User: What surface of the target does this antibody Fv cover?

Reply: In the models, it covers a patch where a loop, short strands and helices meet, on a helix-turn-helix protein from Bacteroidota, possibly one domain of a longer chain. Every structure and binding effect here is computed, and none is measured.

User: Here are the sequences, numbered sequentially along each chain rather than by an antibody scheme.

Target: MQIEILTKEELQRFKFELIEEIKQTIRTDETVTNKQFLRSSEVRKLLKISSGTLQNLRIKGILPYEKIGGIFYYAHADIEQLLGEIGNS

Starting design: VH: EVQLVESGGGLMRPGGSLKLSCAASGFTFSSYAMSWVRQTPEKRLEWVAYIRNLGRTTYYADTEKGRFTISRDNAKNTLYLQLSSLKIEDTAMYYCVRRDSSSKGGAYWGQGTSVTVSS VL: DIKMTQSPSSMYASLGERVTFTCKASQDIIIFLSWFQQRPGKSPKTLIYRASRLADGVPSRFSGSGSGQDYSLTISSLEYEDMGVYFCLQNYEYPMTFGGGTKLELK

The first candidate is heavy L54I, in CDR-H2. My colleague thinks it binds more poorly than the start. Do the predictions agree?

Reply: The starting design has no reliable placement on the target, so its residues have no known partners. And no, predicted binding is comparable. Exchanging leucine for its isomer leaves the placement unresolved, and the start remains the working design.

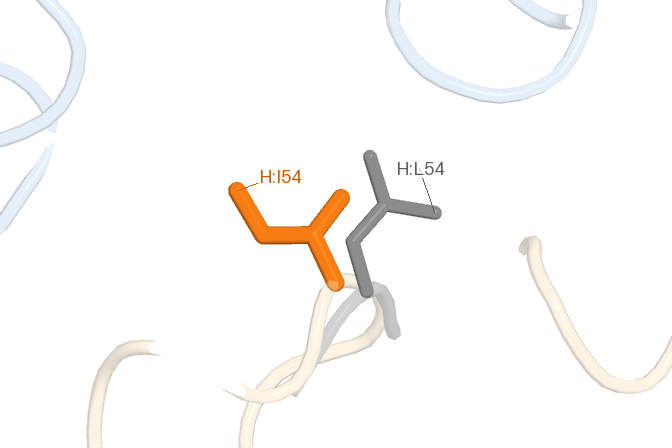
Heavy L54I, with the old binder laid onto the new pose and no target residue near enough to draw; close-ups show old side chains gray, new ones orange and target residues blue. In every panel, a dashed line is a polar contact in that particular model; some don't hold up in repeat predictions, and the text doesn't count them.

User: Is light Y92H + light Y94P, in CDR-L3, neutral for binding?

Reply: Neither tyrosine has assignable contacts. The change is predicted to be detrimental, and the placement stays uncertain. Proline removes a backbone hydrogen-bond donor and restricts the loop, but no contacts are available to test that explanation.

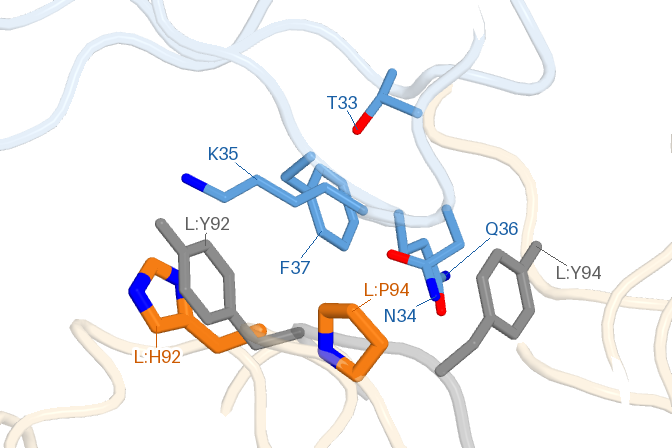
Light Y92H + light Y94P, beside target T33 through F37.

User: Would heavy L54H + heavy S102H + light I31Y outcompete the working design?

Reply: These positions, in CDR-H2, CDR-H3 and CDR-L1, also lack known partners. Plausibly the candidate would lose, as its predicted binding is weaker. Adding rings to these loops yields no dependable pose, so the cause is unclear.

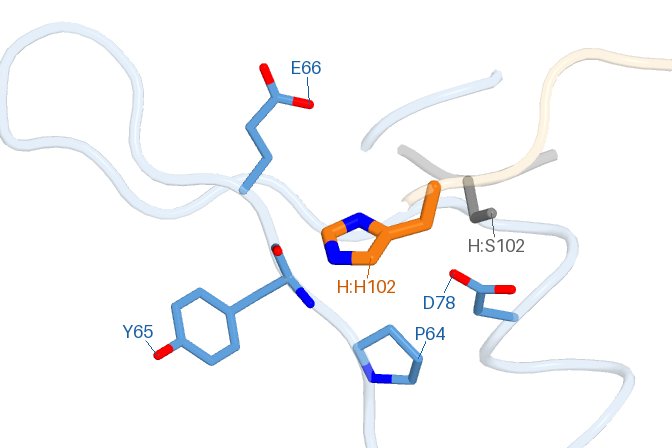
Heavy S102H, with target P64, Y65, E66 and D78.

User: Is light F32L + light Y94M worse at binding?

Reply: What these aromatics in CDR-L1 and CDR-L3 touch is unresolved. Yes, the candidate is predicted to be worse. Both replacements are hydrophobic but lack a flat ring, which may matter, though the model again settles nowhere.

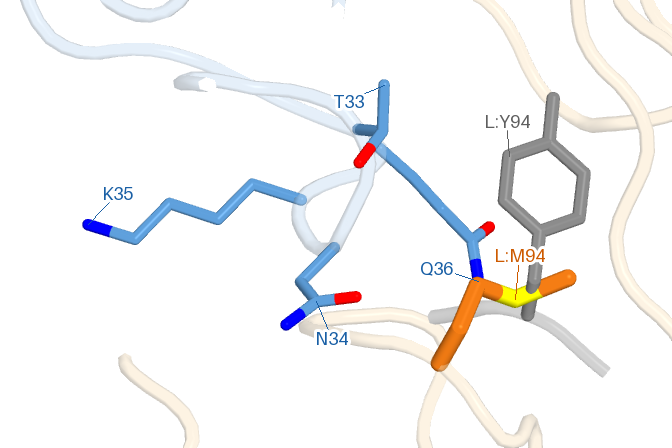
Light Y94M, beside target T33 through Q36.

User: My colleague expects weaker binding from heavy R52I + light N91D + light E93I. What is your opinion?

Reply: The old residues, in CDR-H2 and CDR-L3, have no established contacts. The prediction is for far stronger binding, and this becomes the working design. A defined pose appears: heavy I52 rests against target E80, light I93 lies against target K35, and light D91 grazes target Q36 and F37. Isoleucine may suit the nonpolar stems of those long charged side chains, but no single substitution can take the credit.

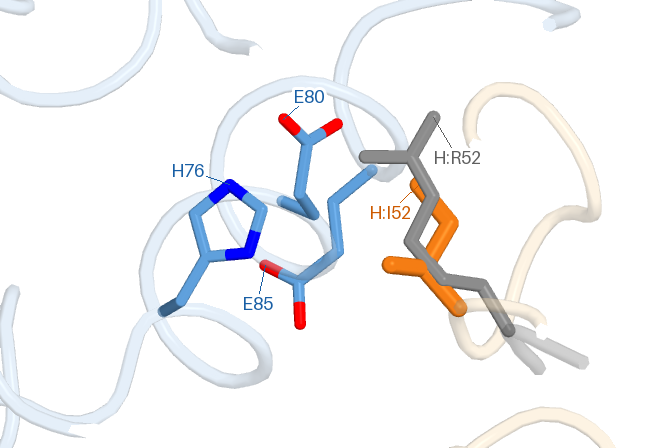
Heavy R52I, with target H76, E80 and E85.

User: Light P95, in CDR-L3, makes no lasting contact with the target. Is light P95L neutral?

Reply: No, it is predicted to be beneficial, and it is carried forward. The leucine makes no lasting contact either, while heavy R56 loses its hydrogen bond to the target T28 backbone and heavy R99 its bond to target Q36. The contacts do not explain the gain. Perhaps removing proline lets the loop settle differently.

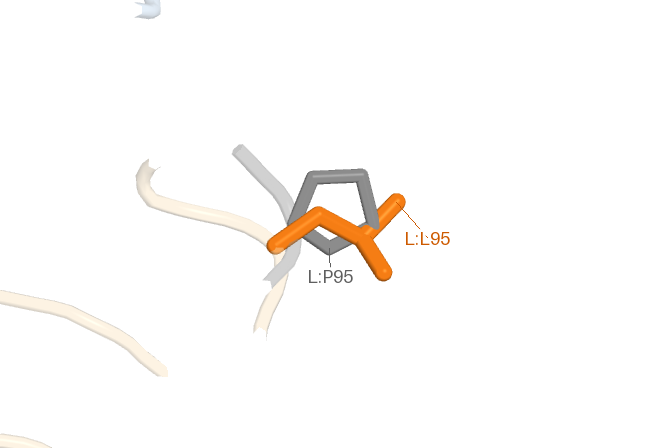
Light P95L, with no target residue near enough to draw.

User: Would heavy R56K + light F32R + light Y92K outcompete that working design?

Reply: Heavy R56 forms a salt bridge with target E80, and light F32 nestles against target F37, I68 and Y73. Light Y92 leans on target K35 and bonds backbone to backbone with Q36. The candidate is predicted to lose by a wide margin, and the defined pose disappears. Putting charges against a hydrophobic patch and beside a target lysine is a likely cause.

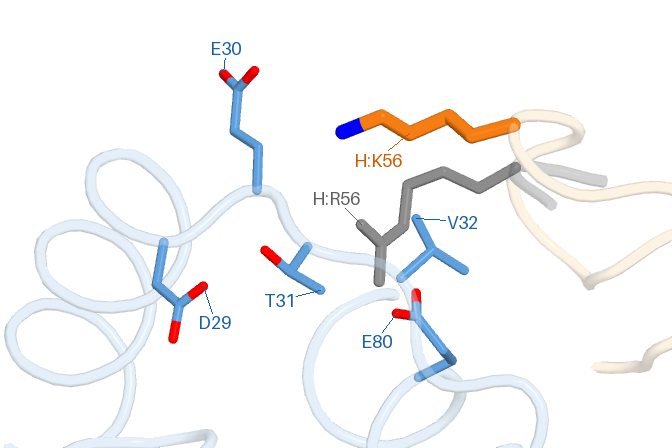
Heavy R56K, with target D29 through V32 and E80.

User: Is heavy R56H + heavy S101Q + light F32I a worse binder?

Reply: Heavy R56 and light F32 have the partners just described, while heavy S101 brushes target F37, A75 and A77. Yes, it is predicted to be far worse. Heavy Q101 presses against target A75 and A77 and hydrogen-bonds to D78. However, heavy H56 trades the salt bridge for a hydrogen bond and packing with target E80. Light I32 reaches only target F37, which light R50 no longer touches. These losses probably outweigh the additions.

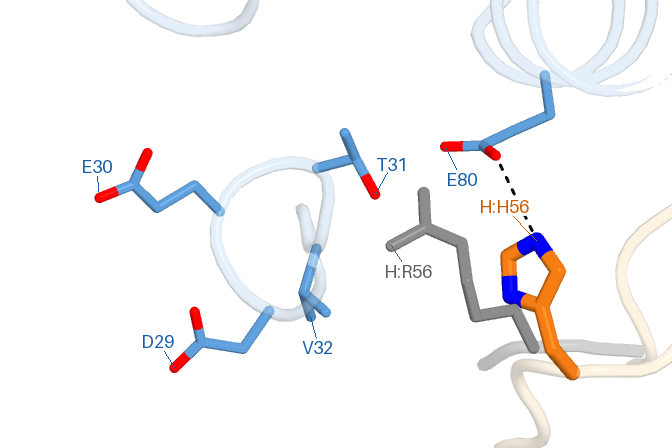
Heavy R56H, with target D29 through V32 and E80.

User: Does heavy S30M + heavy T57W + light F32A bind more poorly, as my colleague suspects?

Reply: Heavy S30 and T57 have no persistent partners, whereas light F32 covers the hydrophobic patch. The predictions side with your colleague: binding is far weaker. Heavy W57 lies against target D29 and V32 and hydrogen-bonds to E80, and heavy M30 skims target Q81. Light A32, though, loses hold of the patch entirely. New contacts elsewhere apparently cannot replace that ring.

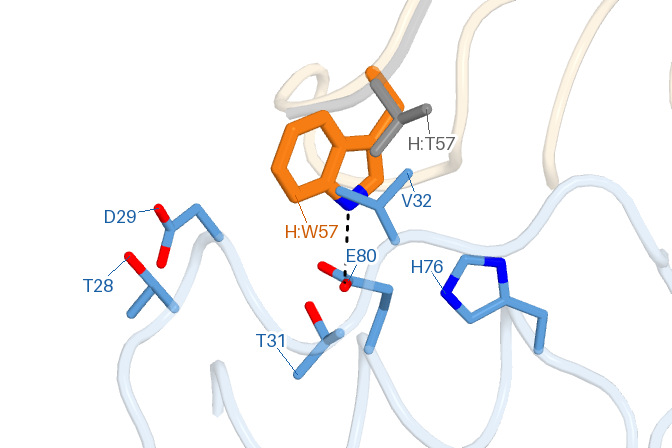
Heavy T57W, with target T28, D29, T31, V32, H76 and E80.

User: Is heavy T57S neutral, given that the threonine has no steady partner?

Reply: Yes, it is neutral in the predictions, and the working design stands. The serine only just reaches target E80, so the lost methyl group probably contributes little.

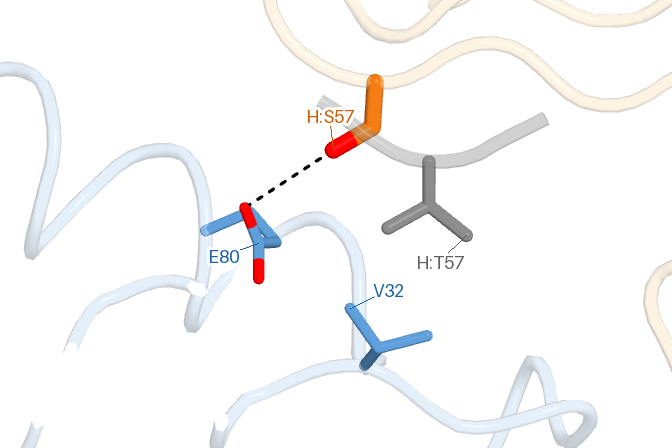
Heavy T57S, with target V32 and E80.

User: Heavy L54 lightly touches target Q81 and G84. Would heavy L54Y outcompete the working design?

Reply: Plausibly not; the two look evenly matched in the predictions, so leucine stays. The tyrosine settles against target E80 and G84 without evident benefit. Since isoleucine also made little difference in the starting design, this position seems tolerant.

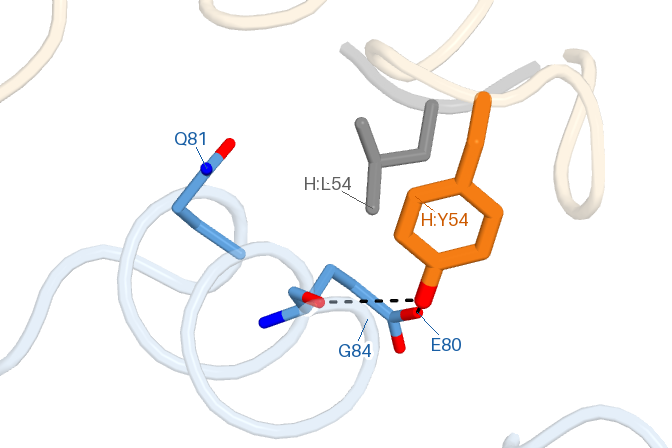
Heavy L54Y, with target E80, Q81 and G84.

User: Is heavy N53A + light D91Y worse at binding?

Reply: Heavy N53 hydrogen-bonds to target Q81, and light D91 uses its backbone to bond to target Q36. No, this candidate is predicted to be better, and it becomes the working design. Heavy A53 merely grazes target Q81, while light Y91 keeps the backbone bond and adds packing against target F37. An aromatic ring plausibly suits that neighbor better than a carboxylate, though the substitutions are not tested separately.

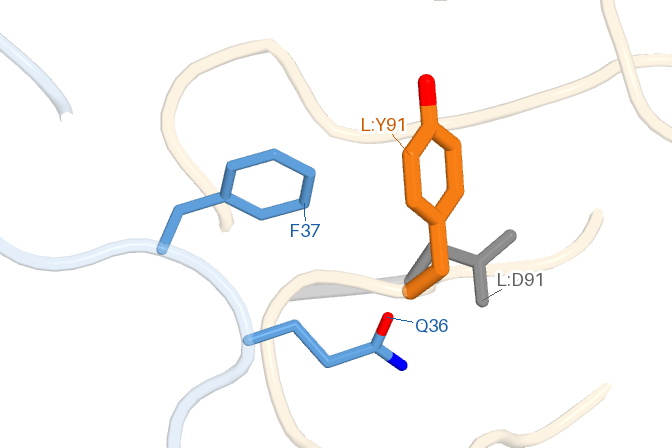
Light D91Y, with target Q36 and F37.

User: My colleague thinks light F32H + light Y94R weakens binding. Is that so?

Reply: Light F32 still sits on target F37, I68 and Y73. Light Y94 lies along target N34, K35, Q36 and H76, bonding backbone to backbone with N34 and hydrogen-bonding to H76. Yes, predicted binding is far weaker, and no reliable pose remains. Histidine may be too polar for the patch, and arginine may fit poorly near target K35. Either could be responsible.

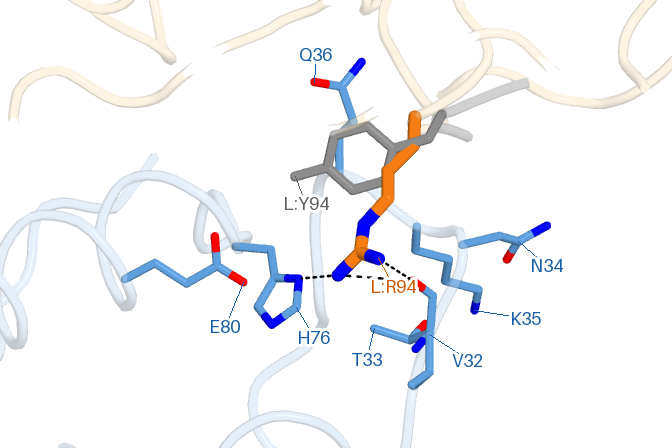
Light Y94R, with target V32 through Q36, H76 and E80.

User: Is light I30Q + light Y91G + light I93V a neutral change?

Reply: Light I30 contacts target I68 and Y73, light Y91 contacts F37, and light I93 contacts N34 and K35. The latter two also bond through their backbones to target Q36. The change is predicted to be detrimental. Those bonds survive, but light Q30 only skims target R39 and Y73, light G91 loses F37, and light V93 loses K35. Light F32 also slips off target I68, and light Y92 off F37. Thinner hydrophobic packing is the likely cost.

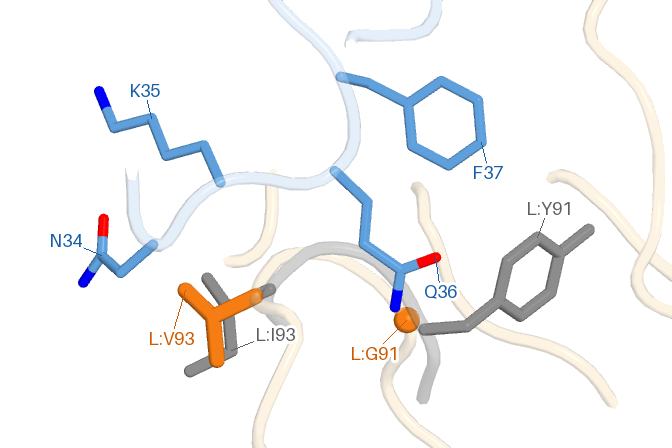
Light I93V + light Y91G, with target N34 through F37.

User: Would heavy Y59T + light F32I outcompete the working design?

Reply: Heavy Y59 hydrogen-bonds to the target T33 backbone, and light F32 spans the hydrophobic patch. No, it is predicted to lose heavily. Heavy T59 makes no stable contact, and light I32 again keeps only target F37. Both side chains seem too short, and hydrophobicity alone appears insufficient at light 32.

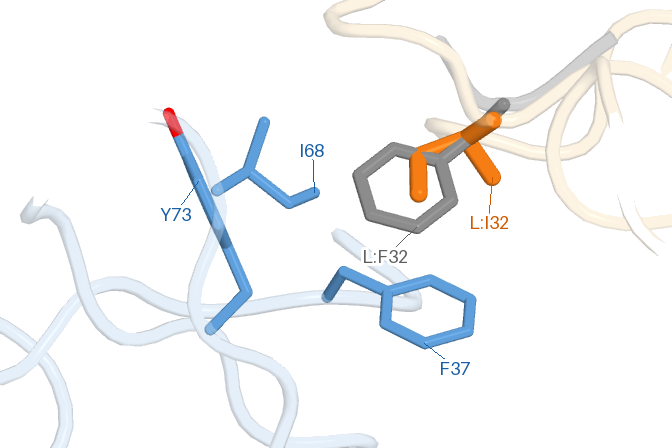
Light F32I, with target F37, I68 and Y73.

User: Is heavy I52R + heavy A53N + light Y91N, which restores starting residues, worse at binding?

Reply: At present heavy I52 rests on target E80, heavy A53 grazes Q81, and light Y91 engages Q36 and F37. Yes, the candidate is predicted to be far worse. Heavy R52 forms a salt bridge with target E80 and bonds to the T33 backbone, while heavy N53 bonds to the target A77 backbone. Yet heavy R56 loses its salt bridge. Light N91 bonds to target Q36 but leaves F37, and light F32 and Y92 lose packing too. The arginines may compete for one partner while the hydrophobic contact loosens.

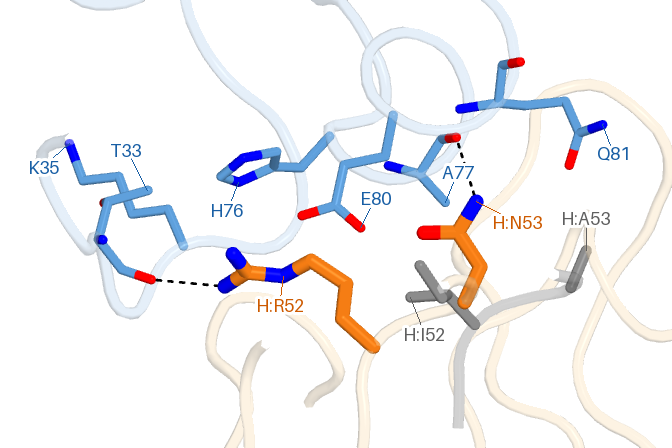
Heavy I52R + heavy A53N, with target T33, K35, H76, A77, E80 and Q81.

User: My colleague expects poorer binding from heavy S30T + heavy Y59V + light Y91V. Do you agree?

Reply: Heavy S30 has no regular partner, heavy Y59 bonds to the target T33 backbone, and light Y91 engages target Q36 and F37. Yes, predicted binding is far poorer. Heavy T30 just reaches target Q81, and heavy V59 loses contact. Light V91 keeps its backbone bond, but neither it nor light Y92 packs against target F37. Valine probably lacks the reach of either tyrosine.

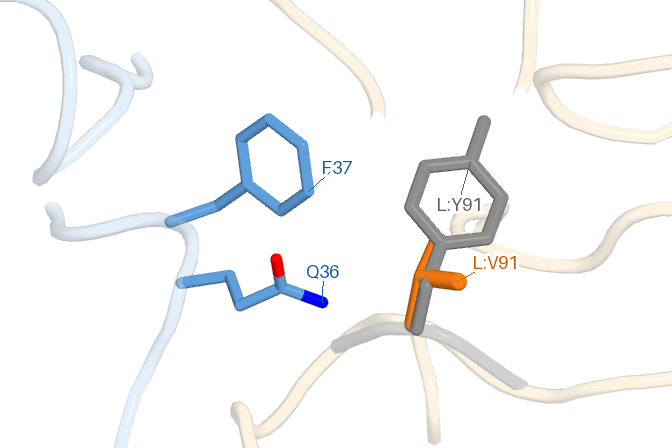
Light Y91V, with target Q36 and F37.

User: Which design is best overall?

Reply: The one carrying heavy R52I + heavy N53A + light N91Y + light E93I + light P95L. It is predicted to bind far better than the start, with a confidently modelled interface.

Final design: VH: EVQLVESGGGLMRPGGSLKLSCAASGFTFSSYAMSWVRQTPEKRLEWVAYIIALGRTTYYADTEKGRFTISRDNAKNTLYLQLSSLKIEDTAMYYCVRRDSSSKGGAYWGQGTSVTVSS VL: DIKMTQSPSSMYASLGERVTFTCKASQDIIIFLSWFQQRPGKSPKTLIYRASRLADGVPSRFSGSGSGQDYSLTISSLEYEDMGVYFCLQYYIYLMTFGGGTKLELK

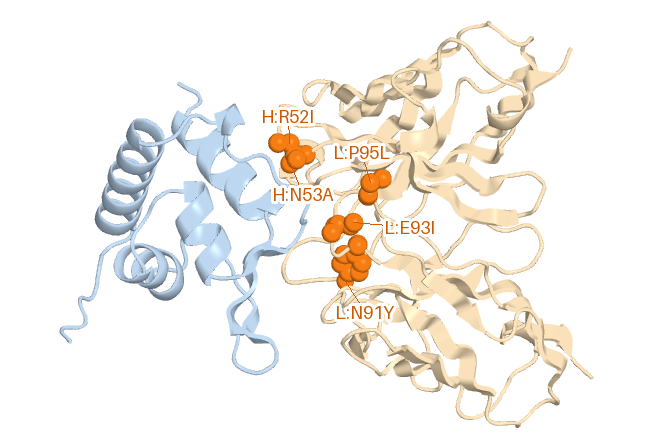
The whole final complex, target pale blue and binder pale orange, with side chains that differ from the start as orange spheres.

User: So what does this target want from a binder?

Reply: The predictions favor broad hydrophobic cover over target F37, I68 and Y73, supplied by light F32, I30, I31, Y91 and Y92. Every candidate that replaces light F32 fares worse, although each carries other substitutions too.

Along target N34 to Q36, they favor backbone hydrogen bonds from light 91 to 94, with isoleucine at light 93 and tyrosine at light 94, which also reaches target H76. Leucine is preferred to proline at light 95, for reasons the contacts leave open.

Around target E80, they favor nonpolar heavy I52 beside a salt bridge from heavy R56, with heavy Y59 reaching the target T33 backbone. Light R50 and R53 pair with target E66, and heavy S102 bonds to target D78, though none is tested alone. Heavy 54 and 57 tolerate the single substitutions tried.

The predictions argue against shrinking or charging the interface aromatics, and against trading their packing for extra polar contacts elsewhere.